Q: What is the target, and where does the binder sit?

A: It is an IrrE N-terminal-like domain-containing protein from Clostridia, possibly just one domain of it. The site comprises an exposed strand, its flanking loops and nearby helices. The binder, a 63-residue miniprotein, pairs its first strand with that strand and lays its helix alongside. All structures and binding effects here are computed estimates, not measurements.

Q: The target sequence is: MELVFAILLRKGCVSIMISPERKKVIASIERLVAQFRTRNPFLLASYLDMEVIKRELPDGIAGLVAELYGSVMIILDPSLPDCEARYIVAHEIYHHLDEHPDLRLLKRTFFGDKYEYRSDLFAAALLIDEMPEEGETDVSFAARLGVPVRLVRLWFFPAA

The starting binder is: MSPRKRLAHRVLDELIPELPELAPGAVSVYIRPRKKTPTVSHFVIEWRYRDGRRRRIEFDMEV

Structure prediction before any mutation:
């Protein structure tokens, strides 16, 4: 289901085209859910053979993604808030999907900003599967869903 | 745990202490080998600061 599309349709006759980037990440989520029957990023990572492990990381580093000897690992600092951990795992799942062997070329180096934006859109679409309640603030909504507020703002309030 | 995963964990644990010199203040760091030869791997470390800036370094490591 296209939550952004449904929201825009309820706002009357203003029809906002869902961006190509949003369509792409929604299609990816639909394929994952059809195959694995979950939106839980930790379960999805496990099904995709991505190991999520906890390690105390040096100051200033919240997470680390490594592919060593064919093993893909997402390393999370144990002090991470749950919302940040969920965001990091969801964000890195999309990088893993998009860097399928056929797409291993230097996309991360030449299209890095676009890749990061699309991975953030993927994380938002995956983790934000409902609408705010009447009167609910973005901060309260993010807390209720267990996602960073910046992800809610990205999803519902795109830059002009 | 497979022998391959055990090796990956050992290399990871050797790299973690070096990250502060490589990625000060990073929110996340991404390490991916880009092999040049069977005995030398080319690693790319990408990290992102909380304000969204990204930095990258590359180095070779014997494996």
């Amino acid at each position: 289901m296209e939550l952004v599309f449904a929201i825009l349709l309820r706002k009357g006759c203003v029809s906002i085209m869902i961006s190509p980037e949003r369509k792409k990440v929604i299609a990816s989520i639909e394929r994952l859910v059809a195959q694995f029957r979950t939106r839980n990023p930790f379960l999805l990572a496990s099904y995709l053979d991505m190991e999520v492990i906890k390690r105390e990381l040096p100051d200033g580093i919240a997470g680390l993604v490594a592919e060593l000897y064919g093993s893909v690992m997402i390393i999370l600092d144990p002090s991470l808030p749950d919302c940040e951990a969920r965001y990091i795992v969801a964000h890195e799942i999309y990088h893993h999907l998009d860097e399928h062997p056929d797409l291993r070329l230097l996309k991360r180096t030449f299209f890095g900003d676009k890749y990061e934006y699309r991975s953030d859109l993927f994380a938002a679409a995956l983790l934000i599967d409902e609408m705010p309640e009447e009167g609910e603030t973005d901060v309260s909504f993010a807390a209720r869903l267990g996602v960073p507020v910046r992800l809610v703002r990205l999803w519902f309030f795109p830059a002009a | 745990m497979s022998p391959r995963k055990r090796l990956a964990h050992r290399v990871l644990d050797e790299l973690i202490p070096e990250l502060p010199e490589l990625a000060p203040g990073a929110v996340s760091v991404y390490i991916r080998p880009r092999k040049k030869t069977p005995t030398v791997s080319h690693f790319v470390i990408e990290w992102r600061y909380r304000d969204g800036r990204r930095r990258r370094i590359e180095f070779d490591m014997e494996v």

Each mutant is compared with the parent sequence, the best design so far. In the binder's second strand, Glu46 forms a salt bridge with target Arg108. Any predicted binding penalty from E46L?

A: None; it's a predicted bonus, and E46L is kept. Leu46 rests against target Phe110 and Phe111, so hydrophobic contact may be worth more here than the charge pair.

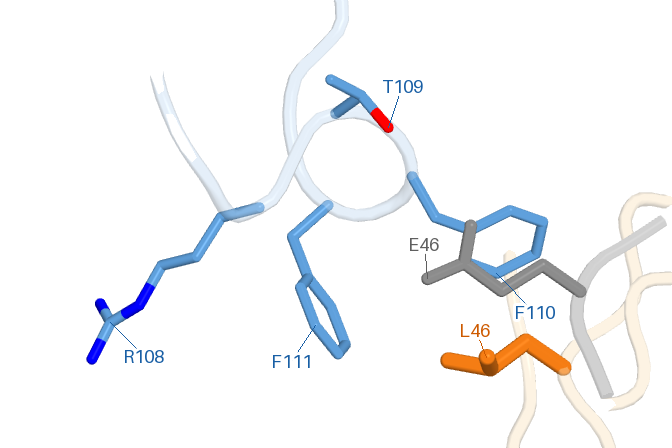
E46L near target Arg108, Phe110 and Phe111, with the old side chain gray, the new one orange and target residues blue. The close-ups each come from a single predicted structure, whose polar contacts are dashed; the text goes by what most predictions agree on, which may be fewer bonds.

Q: Leu12, in the binder's helix, touches target Met73 and Ile75. After L12V, how well is the binder expected to bind?

A: Probably less well than before. Valine keeps both partners, but binder Asp13, Ile16 and Leu19 each lose a contact. The shorter, branched side chain may seat the helix less snugly.

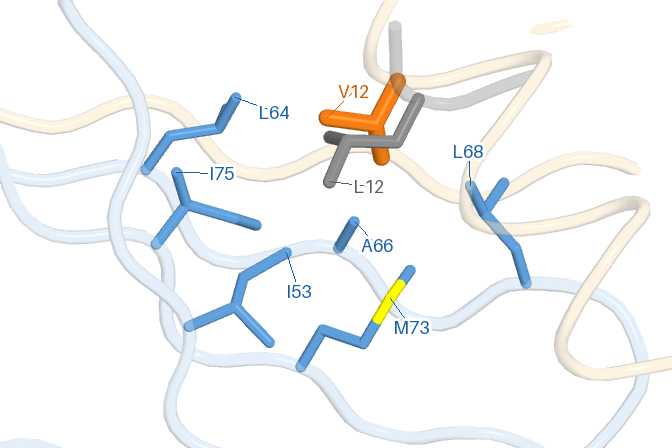
L12V near target Met73 and Ile75.

Q: Further along the helix, Ile16 nestles among target Arg55, Leu57, Pro58 and Leu64. Comment on whether I16N favours or disfavours binding.

A: It strongly disfavours predicted binding. No reliable placement of the binder emerges, perhaps because a polar amide suits this largely greasy patch poorly.

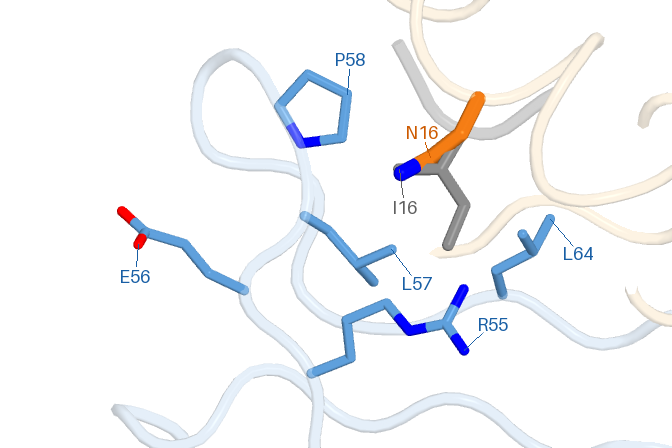
I16N near target Arg55, Leu57, Pro58 and Leu64.

Q: Binder Ala26, in a loop, just grazes target Gly60 and Ile61. Is the A26Q mutant expected to bind less or more avidly than the parent sequence?

A: Much less avidly, by prediction. Gln26 finds no lasting partner and the binder shifts: its Val27 loses backbone pairing, while its second strand pairs with target Val65 and Glu67. Glutamine may be too large for the original arrangement.

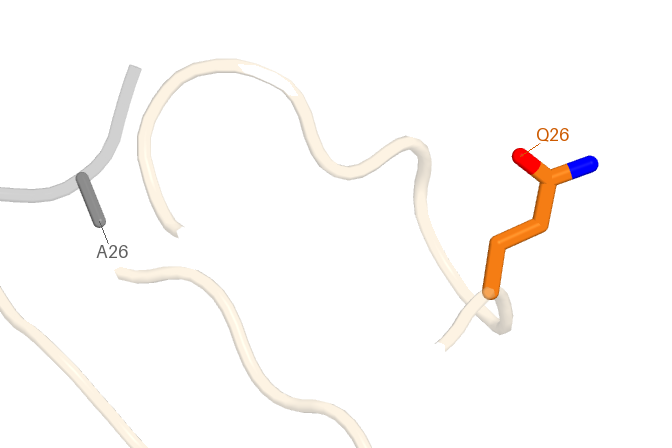
A26Q, with the old binder overlaid on the new pose and no target residue near enough to draw.

Q: Back at binder Ile16, against target Leu57 and its neighbours, is I16A predicted to bind weaker than the parent sequence, or stronger?

A: Far weaker, as modelled, again without a trustworthy pose. Alanine is nonpolar and suits helices, which suggests that this position also needs bulk.

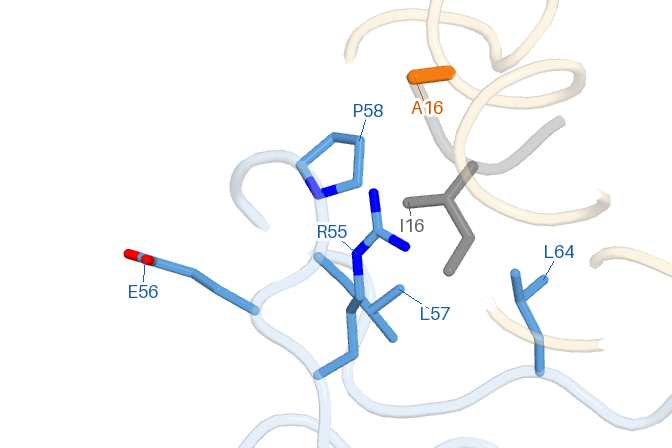
I16A near target Arg55, Leu57, Pro58 and Leu64.

Q: Phe43, in the binder's second strand, leans on target Leu68 and Tyr69. Any expected binding benefit from F43T?

A: No benefit and no harm are predicted. Thr43 makes no consistent target contact, while binder Ile31 picks up target Leu68. The aromatic ring seems dispensable.

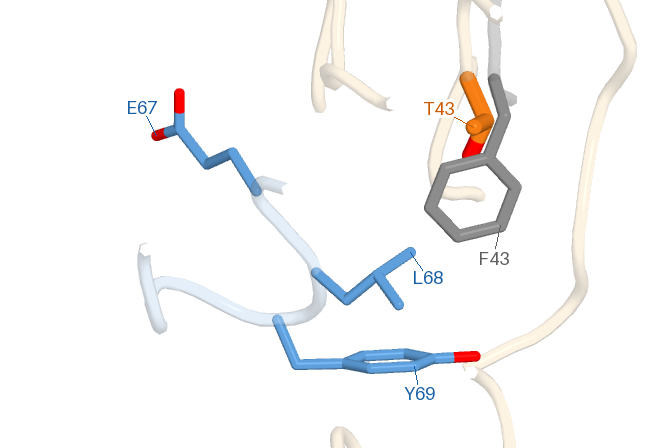
F43T near target Leu68 and Tyr69.

Q: Any penalty from F43L, which replaces that same ring beside target Leu68 and Tyr69?

A: None; it's a large predicted bonus, and F43L joins E46L in the parent sequence. Leu43 retains target Leu68, and binder Val40 now reaches target Tyr69. Leucine may fit more easily than phenylalanine while supplying the packing that threonine lacks.

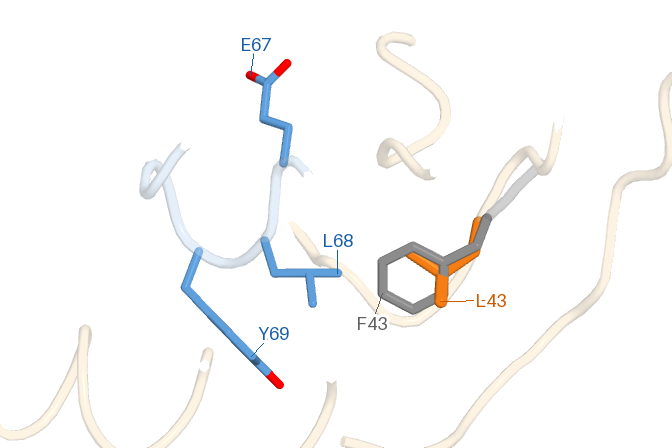
F43L near target Leu68 and Tyr69.

Q: Lys35, in the binder's first strand, has no regular target partner. How well does the binder do after K35L?

A: It is predicted to bind far less well. Leu35 gains target Tyr69, but Val11, Asp13 and Ile16 in the binder's helix each lose a contact. The new packing may come at the helix's expense.

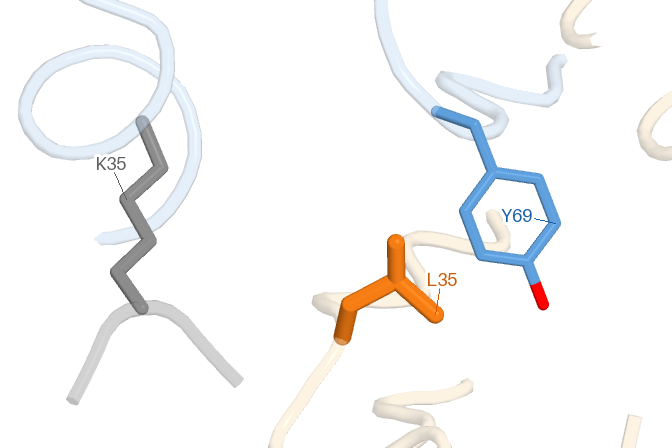
K35L near target Tyr69, with the old binder overlaid on the new pose.

Q: In the same strand, Ile31 touches target Leu64 and Ala66 and makes backbone hydrogen bonds to target Val65 and Glu67. Does I31R favour or disfavour binding?

A: It is expected to disfavour binding heavily. Arg31 holds none of those contacts, and the binder moves. A long, charged side chain probably cannot settle on that nonpolar surface.

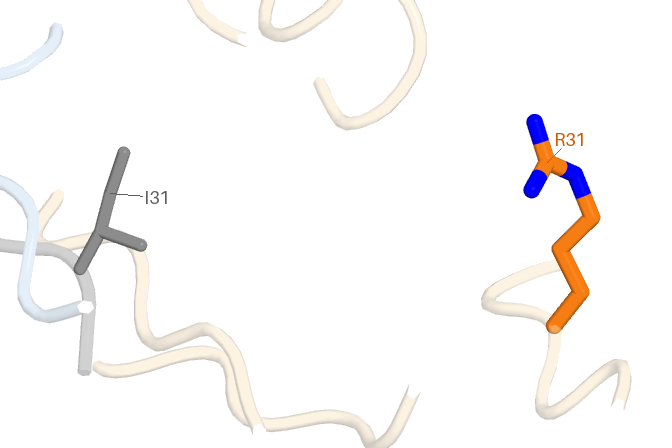
I31R, with the old binder overlaid on the new pose and no target residue near enough to draw.

Q: Binder Pro33, also in that strand, rests on target Glu67. Is the P33A mutant expected to bind less or more avidly?

A: More avidly, the prediction says, so P33A is carried forward. Ala33 forms backbone hydrogen bonds with target Glu67 and Tyr69 and touches target Leu68 and Tyr69. Proline lacks a backbone NH, so replacing it plausibly extends the strand pairing.

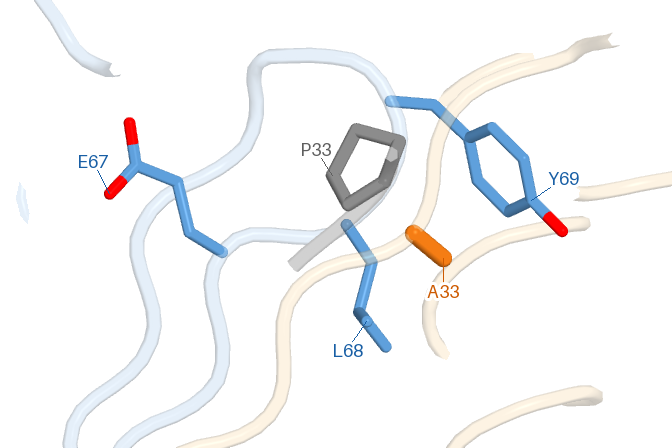
P33A near target Glu67, Leu68 and Tyr69.

Q: With binder Ala33 now bonded to target Glu67 and Tyr69, would A33E be expected to bind weaker or stronger?

A: Probably neither; the two are predicted to be roughly equal, so alanine stays. Glu33 still hydrogen-bonds to both target residues, though binder Arg4 and Arg34 lose contacts. An available backbone NH appears to matter more here than the side chain.

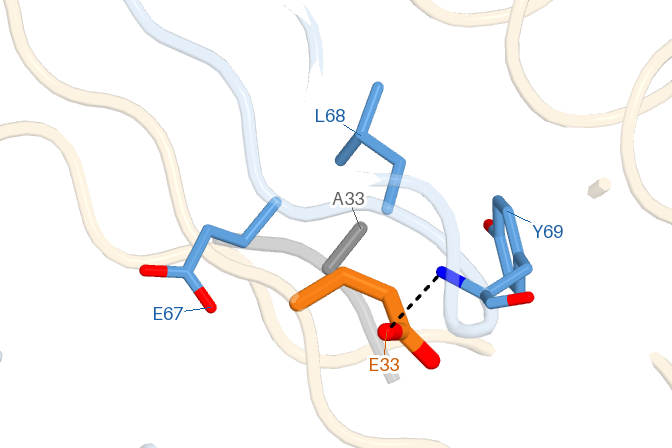
A33E near target Glu67, Leu68 and Tyr69.

Q: The binder's loop residue Ala26 still only brushes target Gly60 and Ile61. Any benefit from A26P?

A: None. It's a predicted liability. Pro26 lightly touches those two and target Ala62, while binder Leu19 loses target Leu64. Proline may constrain the loop awkwardly, though the contacts explain little.

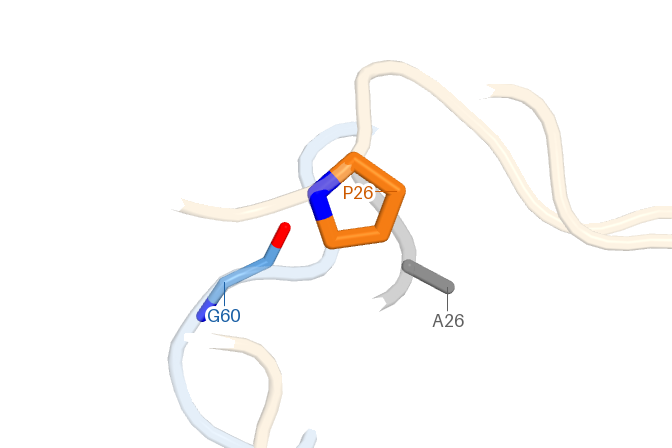
A26P near target Gly60, with the old binder overlaid on the new pose.

Q: Val29, in the binder's first strand, pairs with target Gly63 and Val65 and touches target Ile61 and Leu64. Any penalty from V29L?

A: None is predicted, and no bonus either, so valine stays. Leu29 loses target Leu64 but keeps the other partners. The preserved backbone bonds probably cushion the substitution.

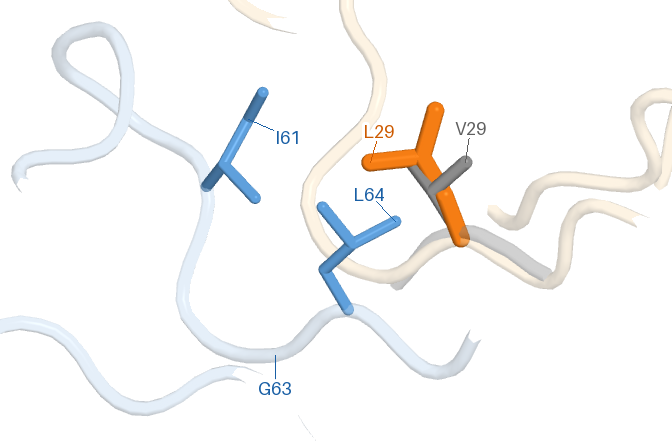
V29L near target Ile61, Gly63 and Leu64.

Q: Earlier in that strand, Val27 bonds through its backbone to target Ala62 and Gly63. After V27I, how well is the binder predicted to bind?

A: Probably about as well as before, and the substitution isn't kept. Ile27 makes the same bonds, and its extra carbon apparently adds little.

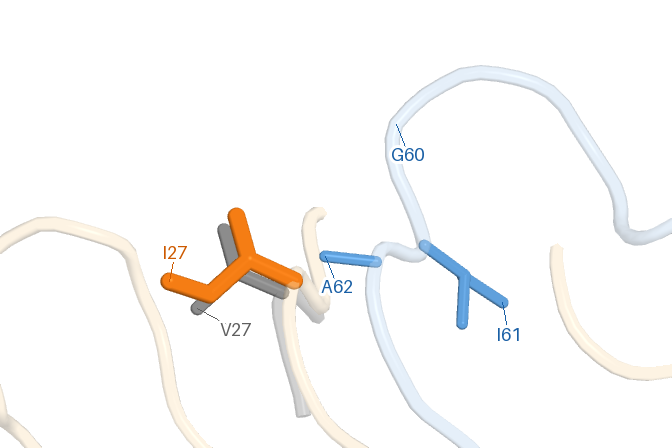
V27I near target Gly60, Ile61 and Ala62.

Q: Comment on whether V27T, at that same link to target Ala62 and Gly63, favours or disfavours binding.

A: It does neither in the prediction, so valine remains. Thr27 keeps only the bond to target Ala62. Valine, isoleucine and threonine all suit strands, which may explain the tolerance.

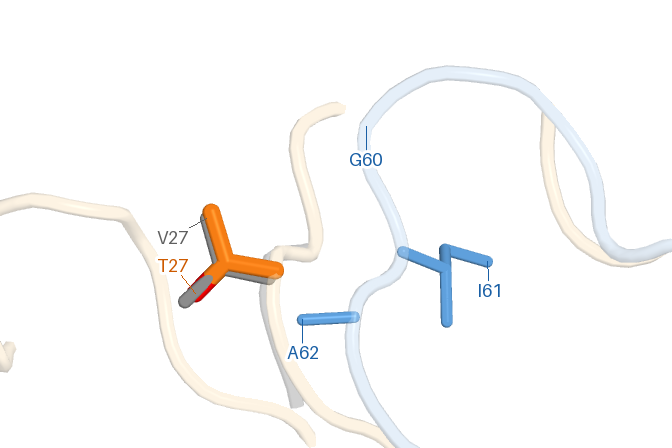
V27T near target Gly60, Ile61 and Ala62.

Q: Arg4, early in the binder's helix, lies against target Tyr69 and hydrogen-bonds to its backbone. Is R4Q expected to bind less or more avidly?

A: About equally avidly, as modelled, and arginine stays. Gln4 reproduces both interactions, so the positive charge seems unnecessary.

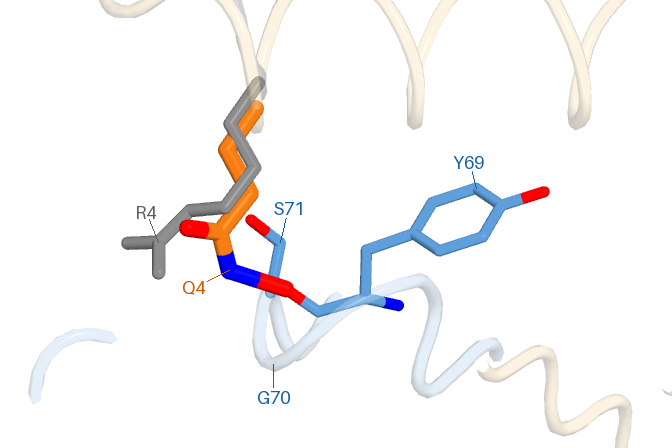
R4Q near target Tyr69, Gly70 and Ser71.

Q: In the current parent sequence, binder Lys35 touches target Tyr69. Is K35R predicted to bind weaker or stronger?

A: Neither, as computed, so lysine stays. Arg35 touches the same tyrosine, and one long, positive side chain presumably stands in for the other.

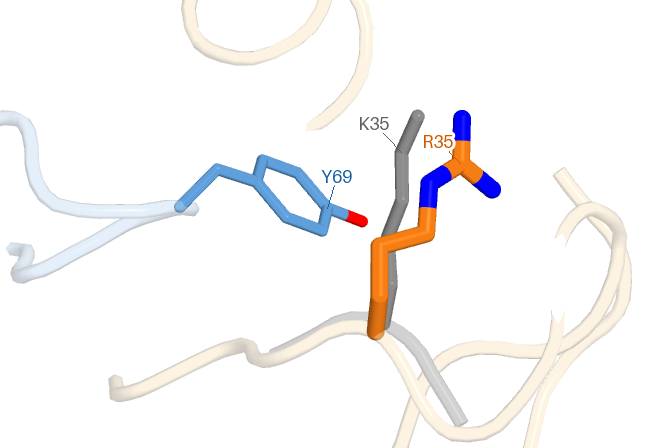
K35R near target Tyr69.

Q: Ala8, in the binder's helix, sits against target Leu68. Any predicted binding benefit from A8L?

A: No benefit or harm is expected, and it isn't adopted. Leu8 adds target Met73, but binder Arg4, Leu7 and Val11 lose their packing against target Tyr69. Gains and losses may cancel.

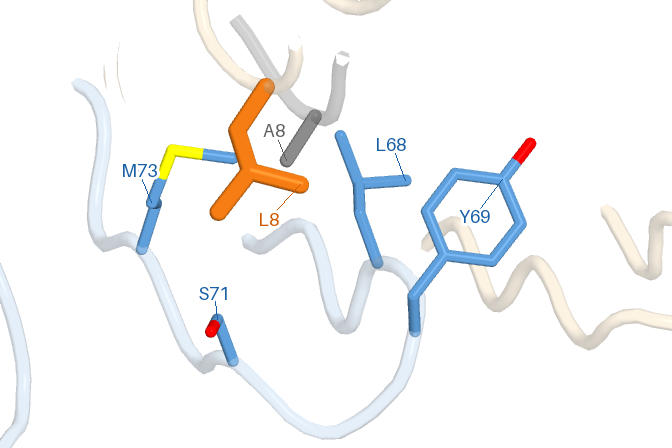
A8L near target Leu68, Tyr69 and Met73.

Q: Binder Ile16 still meets target Arg55, Leu57, Pro58 and Leu64. Any penalty from I16P?

A: Yes, a predicted penalty. Pro16 has no persistent target contact, and binder Leu19 loses target Ile61 and Leu64. Proline probably sacrifices packing and distorts the helix. The contacts don't explain why it costs less than alanine or asparagine does.

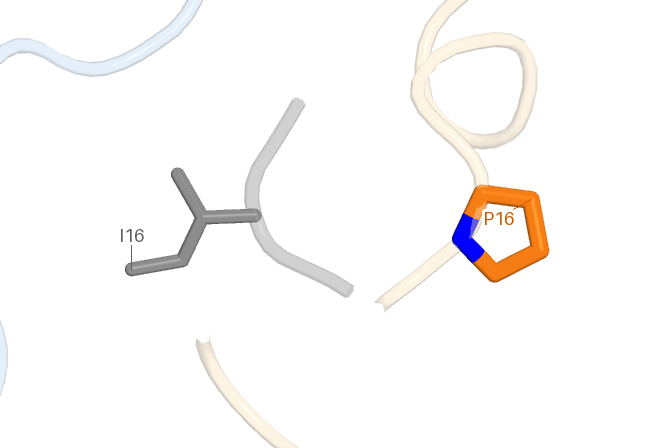
I16P, with the old binder overlaid on the new pose and no target residue near enough to draw.

Q: Which design comes out best overall?

A: E46L+F43L+P33A, predicted to bind far better than the start, with a confidently modelled interface. Its sequence is: MSPRKRLAHRVLDELIPELPELAPGAVSVYIRARKKTPTVSHLVILWRYRDGRRRRIEFDMEV

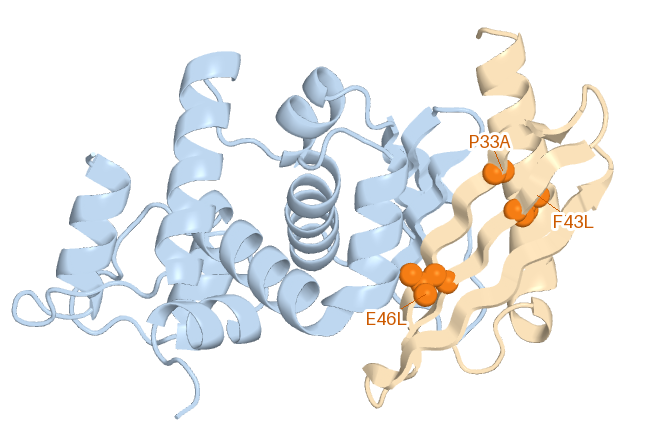
The final complex, with the target pale blue, the binder pale orange and the side chains of E46L+F43L+P33A as orange spheres.

Q: What does this target want from a binder?

A: The predictions favour backbone pairing along target Ala62 to Tyr69, carried by binder positions 27, 29, 31 and 33, with alanine or glutamate rather than proline at 33. They favour bulky hydrophobic side chains like the binder's Leu12, Ile16 and Ile31, and a small alanine at 26. Leucine is the preferred residue of those tried at binder positions 43 and 46, although in the final model Leu43 has no clear target contact and Leu46 lies against target Arg108, so the reasons remain tentative.

Binder positions 4, 8, 27 and 29 tolerate the substitutions tried, and 35 accepts lysine or arginine. The predictions argue against shortening Leu12, putting asparagine, alanine or proline at 16, glutamine or proline at 26, arginine at 31, or leucine at 35.